A helical minibinder against a Kordiimonas gamma-glutamylcyclotransferase family protein

The target was a gamma-glutamylcyclotransferase family protein from Kordiimonas. Its binding site was a largely hydrophobic surface of beta strands, bordered by a more polar helix.

Target sequence: MPSYIWIQAIMVERKIQVFFYGALMSSDVMQSLGIKRRAFAPAQISGYELIIGSSATLVDSGDGIVYGILANLTHTELKQVYESHTSSVGLAGYVPEPVLVQTRGGKVVASLTYIMPEVENAAPRPGYVEKILEAAKSYGFPAWYRTHIQRFLPQSEERVA

Starting binder, 63 residues: VRRRVKISPNMTREEIFDEAIELAEEAKELFQEAARNPKNARELRREARKLKRMARRLLRRLA

Predicted complex (target, then binder):
Amino acid sequence: MPSYIWIQAIMVERKIQVFFYGALMSSDVMQSLGIKRRAFAPAQISGYELIIGSSATLVDSGDGIVYGILANLTHTELKQVYESHTSSVGLAGYVPEPVLVQTRGGKVVASLTYIMPEVENAAPRPGYVEKILEAAKSYGFPAWYRTHIQRFLPQSEERVA
Amino acid sequence: VRRRVKISPNMTREEIFDEAIELAEEAKELFQEAARNPKNARELRREARKLKRMARRLLRRLA
């Protein structure tokens, strides 16, 4: 295969498997960060639990399971997502965490996810939890997991007279 | 496969990510070996968790 030009084009940015479990499961959110079309595979991790304060994060849990999507991103794309510093999507302060992701085919993939180490115990923006819940429905995550997400919905609408 | 962790104070961002993923891959291999090797499973899982902690520690340098 003698092509002198393609040898330099083989210099390919390495891609990193990244697990998304929050608002980034929404293609609209991903596009707003400059990431074009994405078809993502549903996946899960063990040993963590999803919590949602001012933003979504993961905490260690012995028996916990978190559902999400597995994406394959370059370093340039990761910078666009987590280091573009647009406060409109709430990504400031997220840090990489190594995780072993299980796909629906039973494959285990060494990956990264991003967590908020110091999530504020405050309500998220209106619509935030709903966006995660809609993505969970779209990807067919189990009913118990969707119920878990629903527990983080703001209760300000429930006024007892 | 056994591998020594390469830790240098001068690692670039990409080098840190690459090394952390390699450590996570080794941890994955050890967890899979533990599933195939009940006799040594506890020890293999302990080593896998150690590699994962090393990967986390390395990534914290980016924070």

The target's strands presented Pro96, Pro98, Val99, Leu100, Val108, Ala110 and Leu112, with acidic Glu97 among them, while its helix presented His75, Lys79 and Glu83. The binder's first helix ran from that polar border across the strands, and its second lay over the stretch around target Pro98. All structures and binding outcomes here came from computation, not measurement. Each step made one or more substitutions in the best design so far, called the reference, and was compared with it.

Step 1. With Glu25Leu, predicted binding worsened greatly. Binder Glu25, in the first helix, had rested against target Ala110, whereas the variant could not be placed reliably on the target. Leucine beside alanine seemed a reasonable hydrophobic match, and the original contact did not explain the loss.

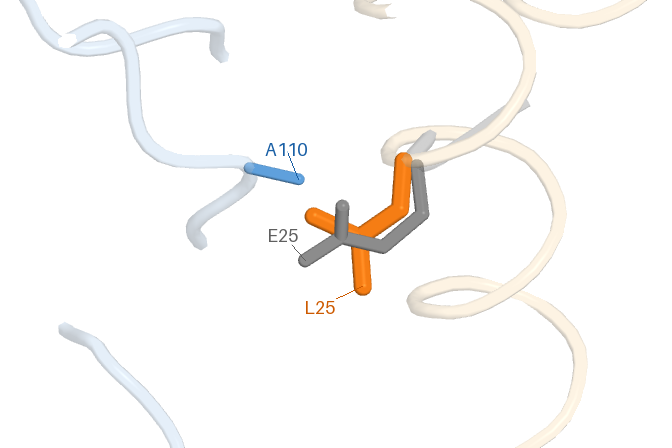
Glu25Leu near target Ala110, overlaid on the reference pose, with the old side chain gray, the new one orange and target residues blue. Throughout, dashed lines are the polar contacts of just the one model drawn; the discussion ignores those that don't recur across predictions.

Step 2. The modelled effect of Leu59Ile on target engagement was a large reduction. From the second helix, binder Leu59 had touched target Pro96, Glu97, Pro98 and Leu112, and isoleucine kept all but Glu97. The two side chains have the same size, but isoleucine branches closer to the backbone and suits helices less well, suggesting that hydrophobicity alone was insufficient here.

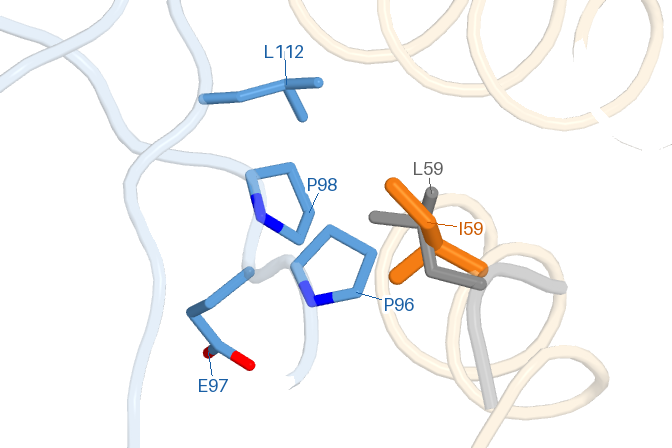
Leu59Ile with target Pro96, Glu97, Pro98 and Leu112.

Step 3. After Lys28Ser + Arg56Tyr, binding was tentatively predicted to be much weaker. Binder Lys28 had lain against target Leu100 and Val108, while binder Arg56 had covered target Glu97 and Pro98 and formed a salt bridge with the glutamate. No dependable complex emerged for the variant. Serine lacks lysine's reach and tyrosine lacks arginine's charge, so either substitution could have been responsible.

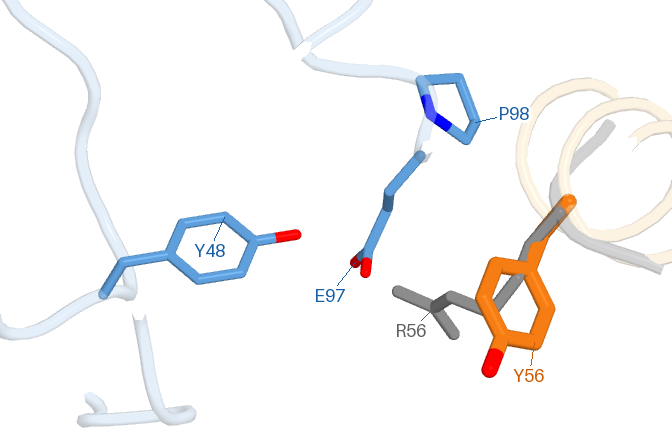
Arg56Tyr with target Tyr48, Glu97 and Pro98.

Step 4. For Arg56His + Leu59Ile, the computed verdict was strongly detrimental. The binder's placement became uncertain. Histidine, shorter and mostly neutral, was unlikely to preserve the salt bridge to target Glu97. However, Leu59Ile had already been very costly alone, so this pair revealed little about histidine itself.

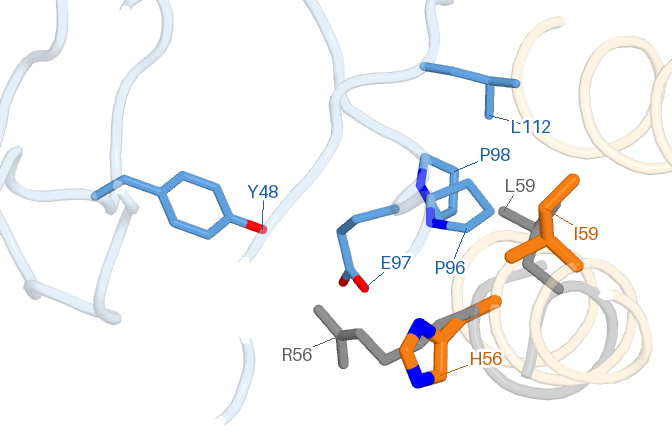
Arg56His + Leu59Ile with target Pro96, Glu97, Pro98 and Leu112.

Step 5. Phe17His + Leu59Gln likely disfavored complex formation, by a wide predicted margin. Binder Phe17 had contacted target Ile16, His75 and Leu112, the last shared with binder Leu59. The variant had no well-defined bound arrangement. Added polarity over the strands may have hurt, particularly at binder position 59, but the two substitutions were not separated.

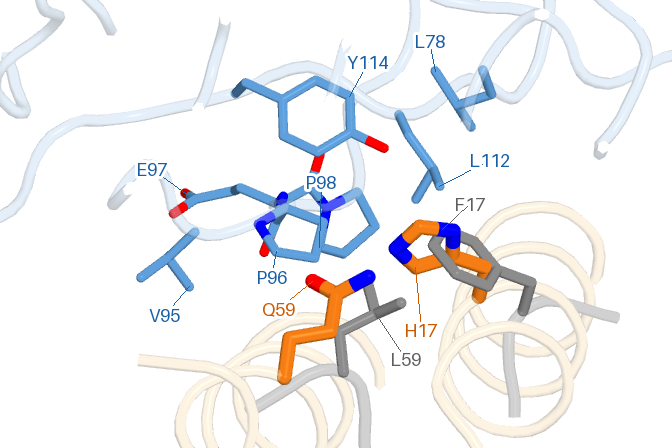
Phe17His + Leu59Gln with target Leu78, Pro96, Pro98, Leu112 and Tyr114.

Step 6. The best guess from the models was that Lys52Phe left binding about unchanged, so the reference stayed. In the second helix, binder Lys52 had touched target Pro98, and phenylalanine also reached target Val99 and Leu100. Elsewhere, binder Arg13 lost contact with the similarly charged target Lys79. Covering more hydrophobic surface thus brought no clear net benefit.

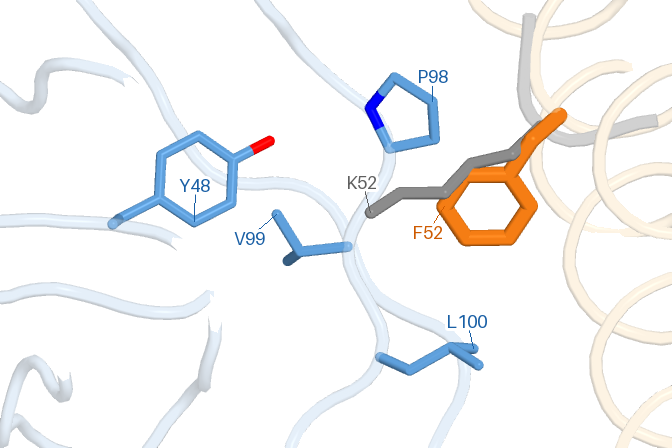
Lys52Phe with target Tyr48, Pro98, Val99 and Leu100.

Step 7. With Lys28Met + Arg56Glu, predicted binding worsened sharply. The binder adopted a different pose, in which its Met28 met target Ile16, Ala110, Ser111 and Leu112, and its Glu56 met target Val95. The salt bridge to target Glu97 was gone. Repulsion between the glutamates may have encouraged the rearrangement, although methionine could also have contributed.

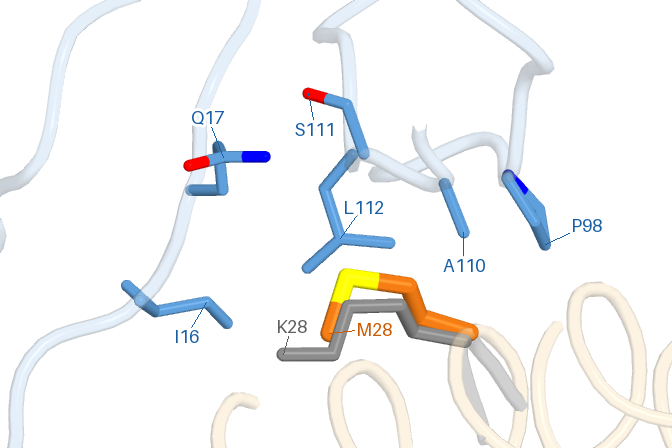
Lys28Met with target Ile16, Ala110, Ser111 and Leu112, the reference binder overlaid on the variant's pose.

Step 8. The effect of Arg4Lys + Lys52Met on modelled engagement was an improvement, and both were carried into the new reference. Binder position 4, in a loop, made no persistent target contact before or after. Binder Met52 kept the contact with target Pro98 and added Val99 and Leu100. Phenylalanine had reached the same residues, so flexible methionine perhaps fitted them better, though a contribution from Arg4Lys could not be excluded.

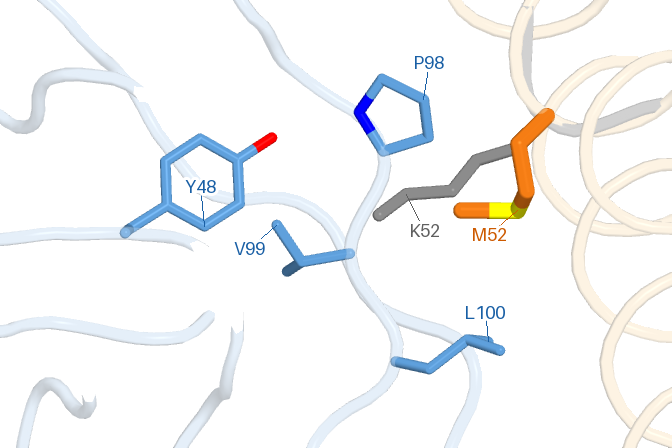
Lys52Met with target Tyr48, Pro98, Val99 and Leu100.

Step 9. After Phe17Lys, binding was provisionally predicted to improve, and this variant became the reference. Binder Lys17 gave up target Ile16, kept His75 and Leu112, and gained a salt bridge with target Glu83. Lysine plausibly suited this boundary because its hydrocarbon stem could pack while its charged tip reached the acid. Elsewhere, binder Leu62 gained contact with target Pro96, and binder Arg13 lost its hydrogen bond to target His75.

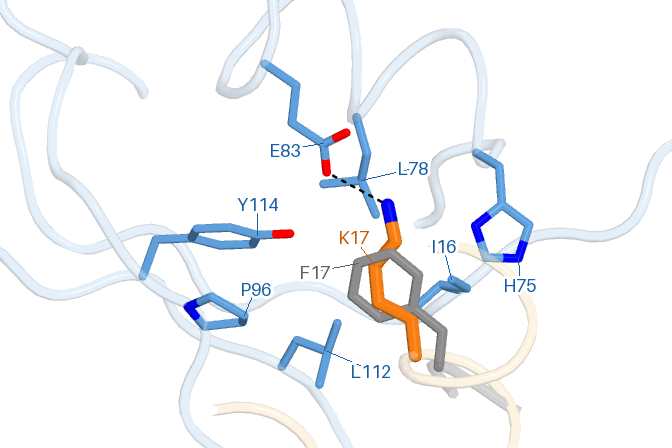
Phe17Lys with target Ile16, His75, Glu83 and Leu112.

Step 10. For Glu25Thr, the computed verdict was inconsequential, and glutamate was retained. Threonine only grazed target Ala110, against which binder Glu25 had packed. That contact therefore seemed dispensable, and the contrast with leucine hinted that this position preferred a polar side chain.

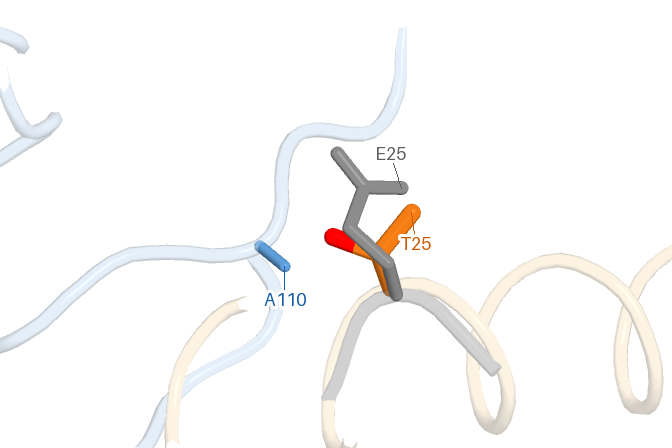
Glu25Thr with target Ala110.

Step 11. Ala55Leu likely disfavored complex formation, with a large predicted loss. Binder Ala55 had sat against target Pro98, but leucine found no lasting contact. The pose shifted, separating binder Ile21 from target Ser111 and binder Leu59 from target Leu112. The second helix probably approached the strand too closely here to accommodate a larger residue.

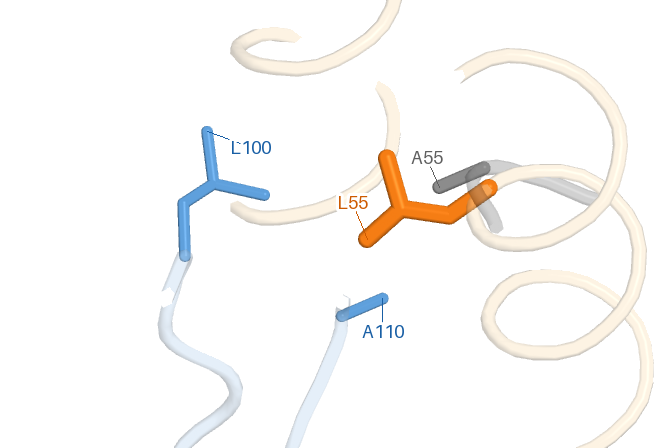
Ala55Leu with target Leu100 and Ala110, the reference binder overlaid on the variant's pose.

Step 12. The expectation from the models was that Met52Ala weakened binding. Binder Met52 had spanned target Pro98, Val99 and Leu100, whereas alanine scarcely reached Pro98. This single substitution supported the inference that methionine's packing was useful in its own right.

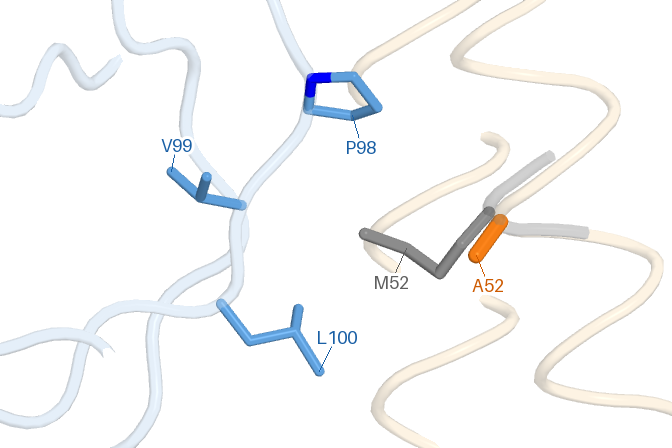
Met52Ala with target Pro98, Val99 and Leu100.

Step 13. With Pro38Thr + Met52Val, predicted binding worsened substantially. The pose shifted, and binder Val52 retained only a glancing contact with target Pro98. Valine was probably too short to replace methionine. Binder position 38 had no regular target contact in either form, but removing a loop proline could have altered how the helices sat together.

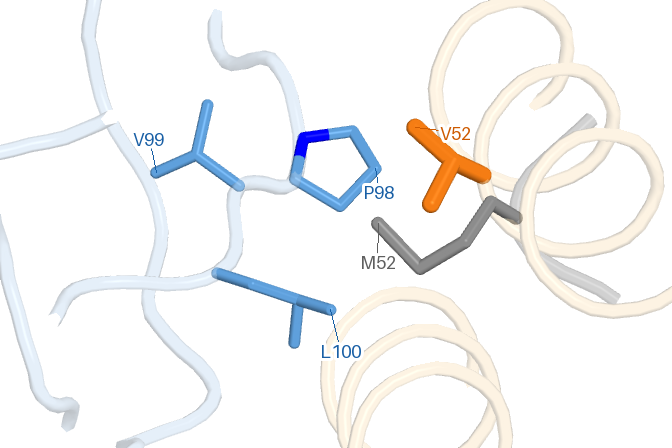
Met52Val with target Pro98, Val99 and Leu100.

Step 14. The effect of Ala55Glu on modelled engagement was a steep reduction. No reliable bound structure was obtained. Like leucine, glutamate probably crowded the spot where alanine had met target Pro98, and its charge near target Glu97 may have added a penalty.

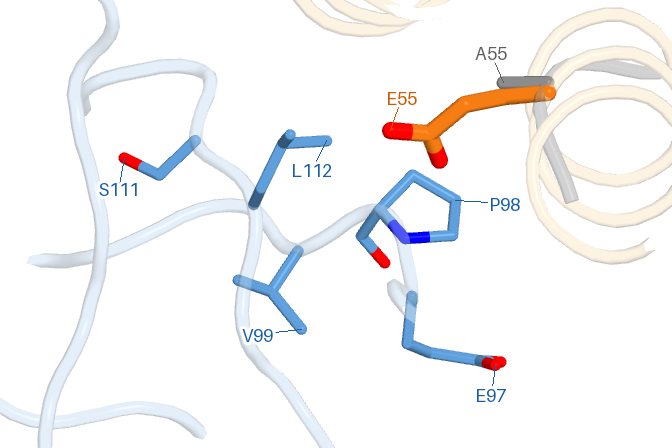
Ala55Glu overlaid on the reference pose, with target Glu97, Pro98, Val99, Ser111 and Leu112.

Step 15. After Ala24Arg + Gln32Tyr, the tentative prediction was far weaker binding. In the first helix, binder Ala24 had lightly brushed target Leu100 and Ala110, and binder Gln32 had just reached target Val108. The variant's position on the target was unresolved. Light contact need not mean spare room, and arginine may have been too bulky, but its effect could not be separated from tyrosine's.

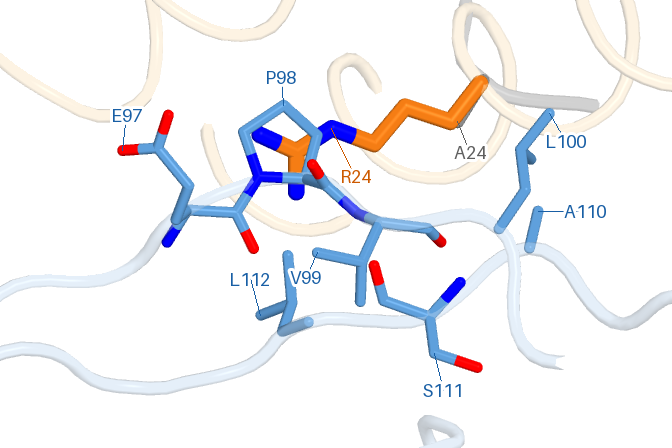
Ala24Arg overlaid on the reference pose, with target Pro98, Leu100, Ala110 and Leu112.

Step 16. For Lys28Tyr + Arg56His, the computed verdict was severely detrimental. Binder Tyr28 kept target Val108 but lost Leu100, and binder His56 had no stable partner in place of target Glu97 and Pro98. As the pose shifted, binder Met52 also lost target Val99 and Leu100. Every replacement of binder Arg56 had fared poorly, consistent with a valuable salt bridge, although each had come with another substitution.

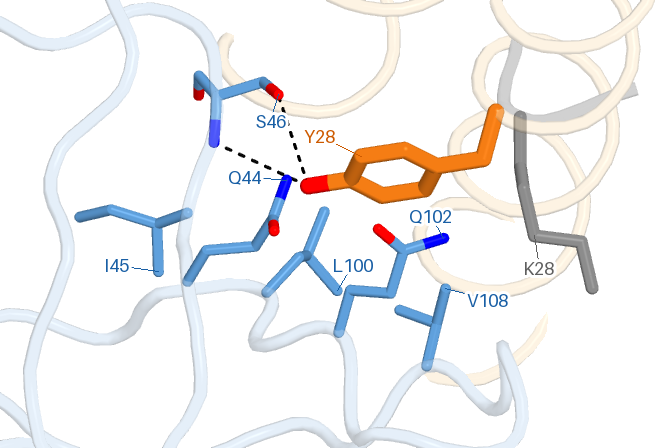
Lys28Tyr with target Leu100, Gln102 and Val108, the reference binder overlaid on the variant's pose.

Step 17. Glu25Arg + Met52Asp likely disfavored complex formation, and the predicted drop was large. Binder Arg25 only skimmed target Ala110, and binder Asp52 hardly met target Pro98. Packing was also lost between binder Phe31 and target Leu100, and between binder Arg56 and target Glu97. Binder Asp18 gained packing against target His75, and binder Lys28 and Arg56 gained hydrogen bonds to the backbone of target Val108 and Pro98, respectively, but these did not compensate. A short acid facing methionine's hydrophobic patch was a plausible cause, though Glu25Arg may have shared the blame.

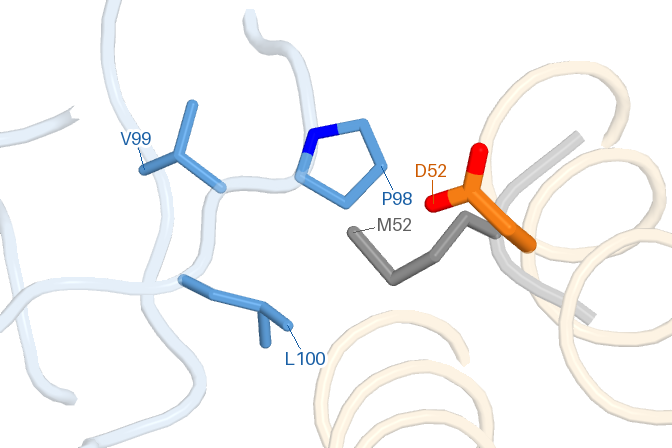
Met52Asp with target Pro98, Val99 and Leu100.

The best design overall came from step 9 and carried Arg4Lys + Phe17Lys + Lys52Met. It was predicted to bind far better than the starting design, and its interface was modelled with confidence.

Final sequence: VRRKVKISPNMTREEIKDEAIELAEEAKELFQEAARNPKNARELRREARKLMRMARRLLRRLA

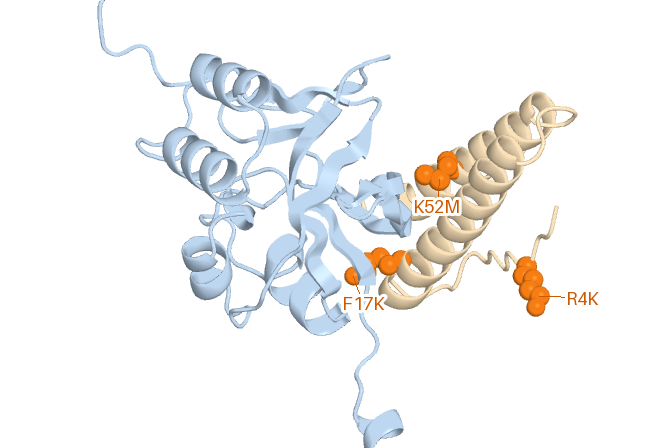
The final complex, with the target pale blue, the binder pale orange and the Arg4Lys + Phe17Lys + Lys52Met side chains as orange spheres.

Taken together, the predictions favored a closely fitted second helix around target Pro98. That meant a long, flexible hydrophobic residue at binder position 52, a small alanine at 55 and leucine at 59, probably supported by arginine at 56 pairing with target Glu97. On the first helix, they favored lysine at 17, which joined binder Arg13 in pairing with target Glu83, and they accepted glutamate or threonine at 25. Binder Ile21, Lys28 and Phe31 covered more of the strands, although their individual importance was not established.

The predictions argued against bulk at binder position 55, isoleucine at 59, leucine at 25 and short side chains at 52. With less certainty, because the evidence came from paired substitutions, they also discouraged enlarging binder Ala24 or replacing binder Lys28 and Arg56.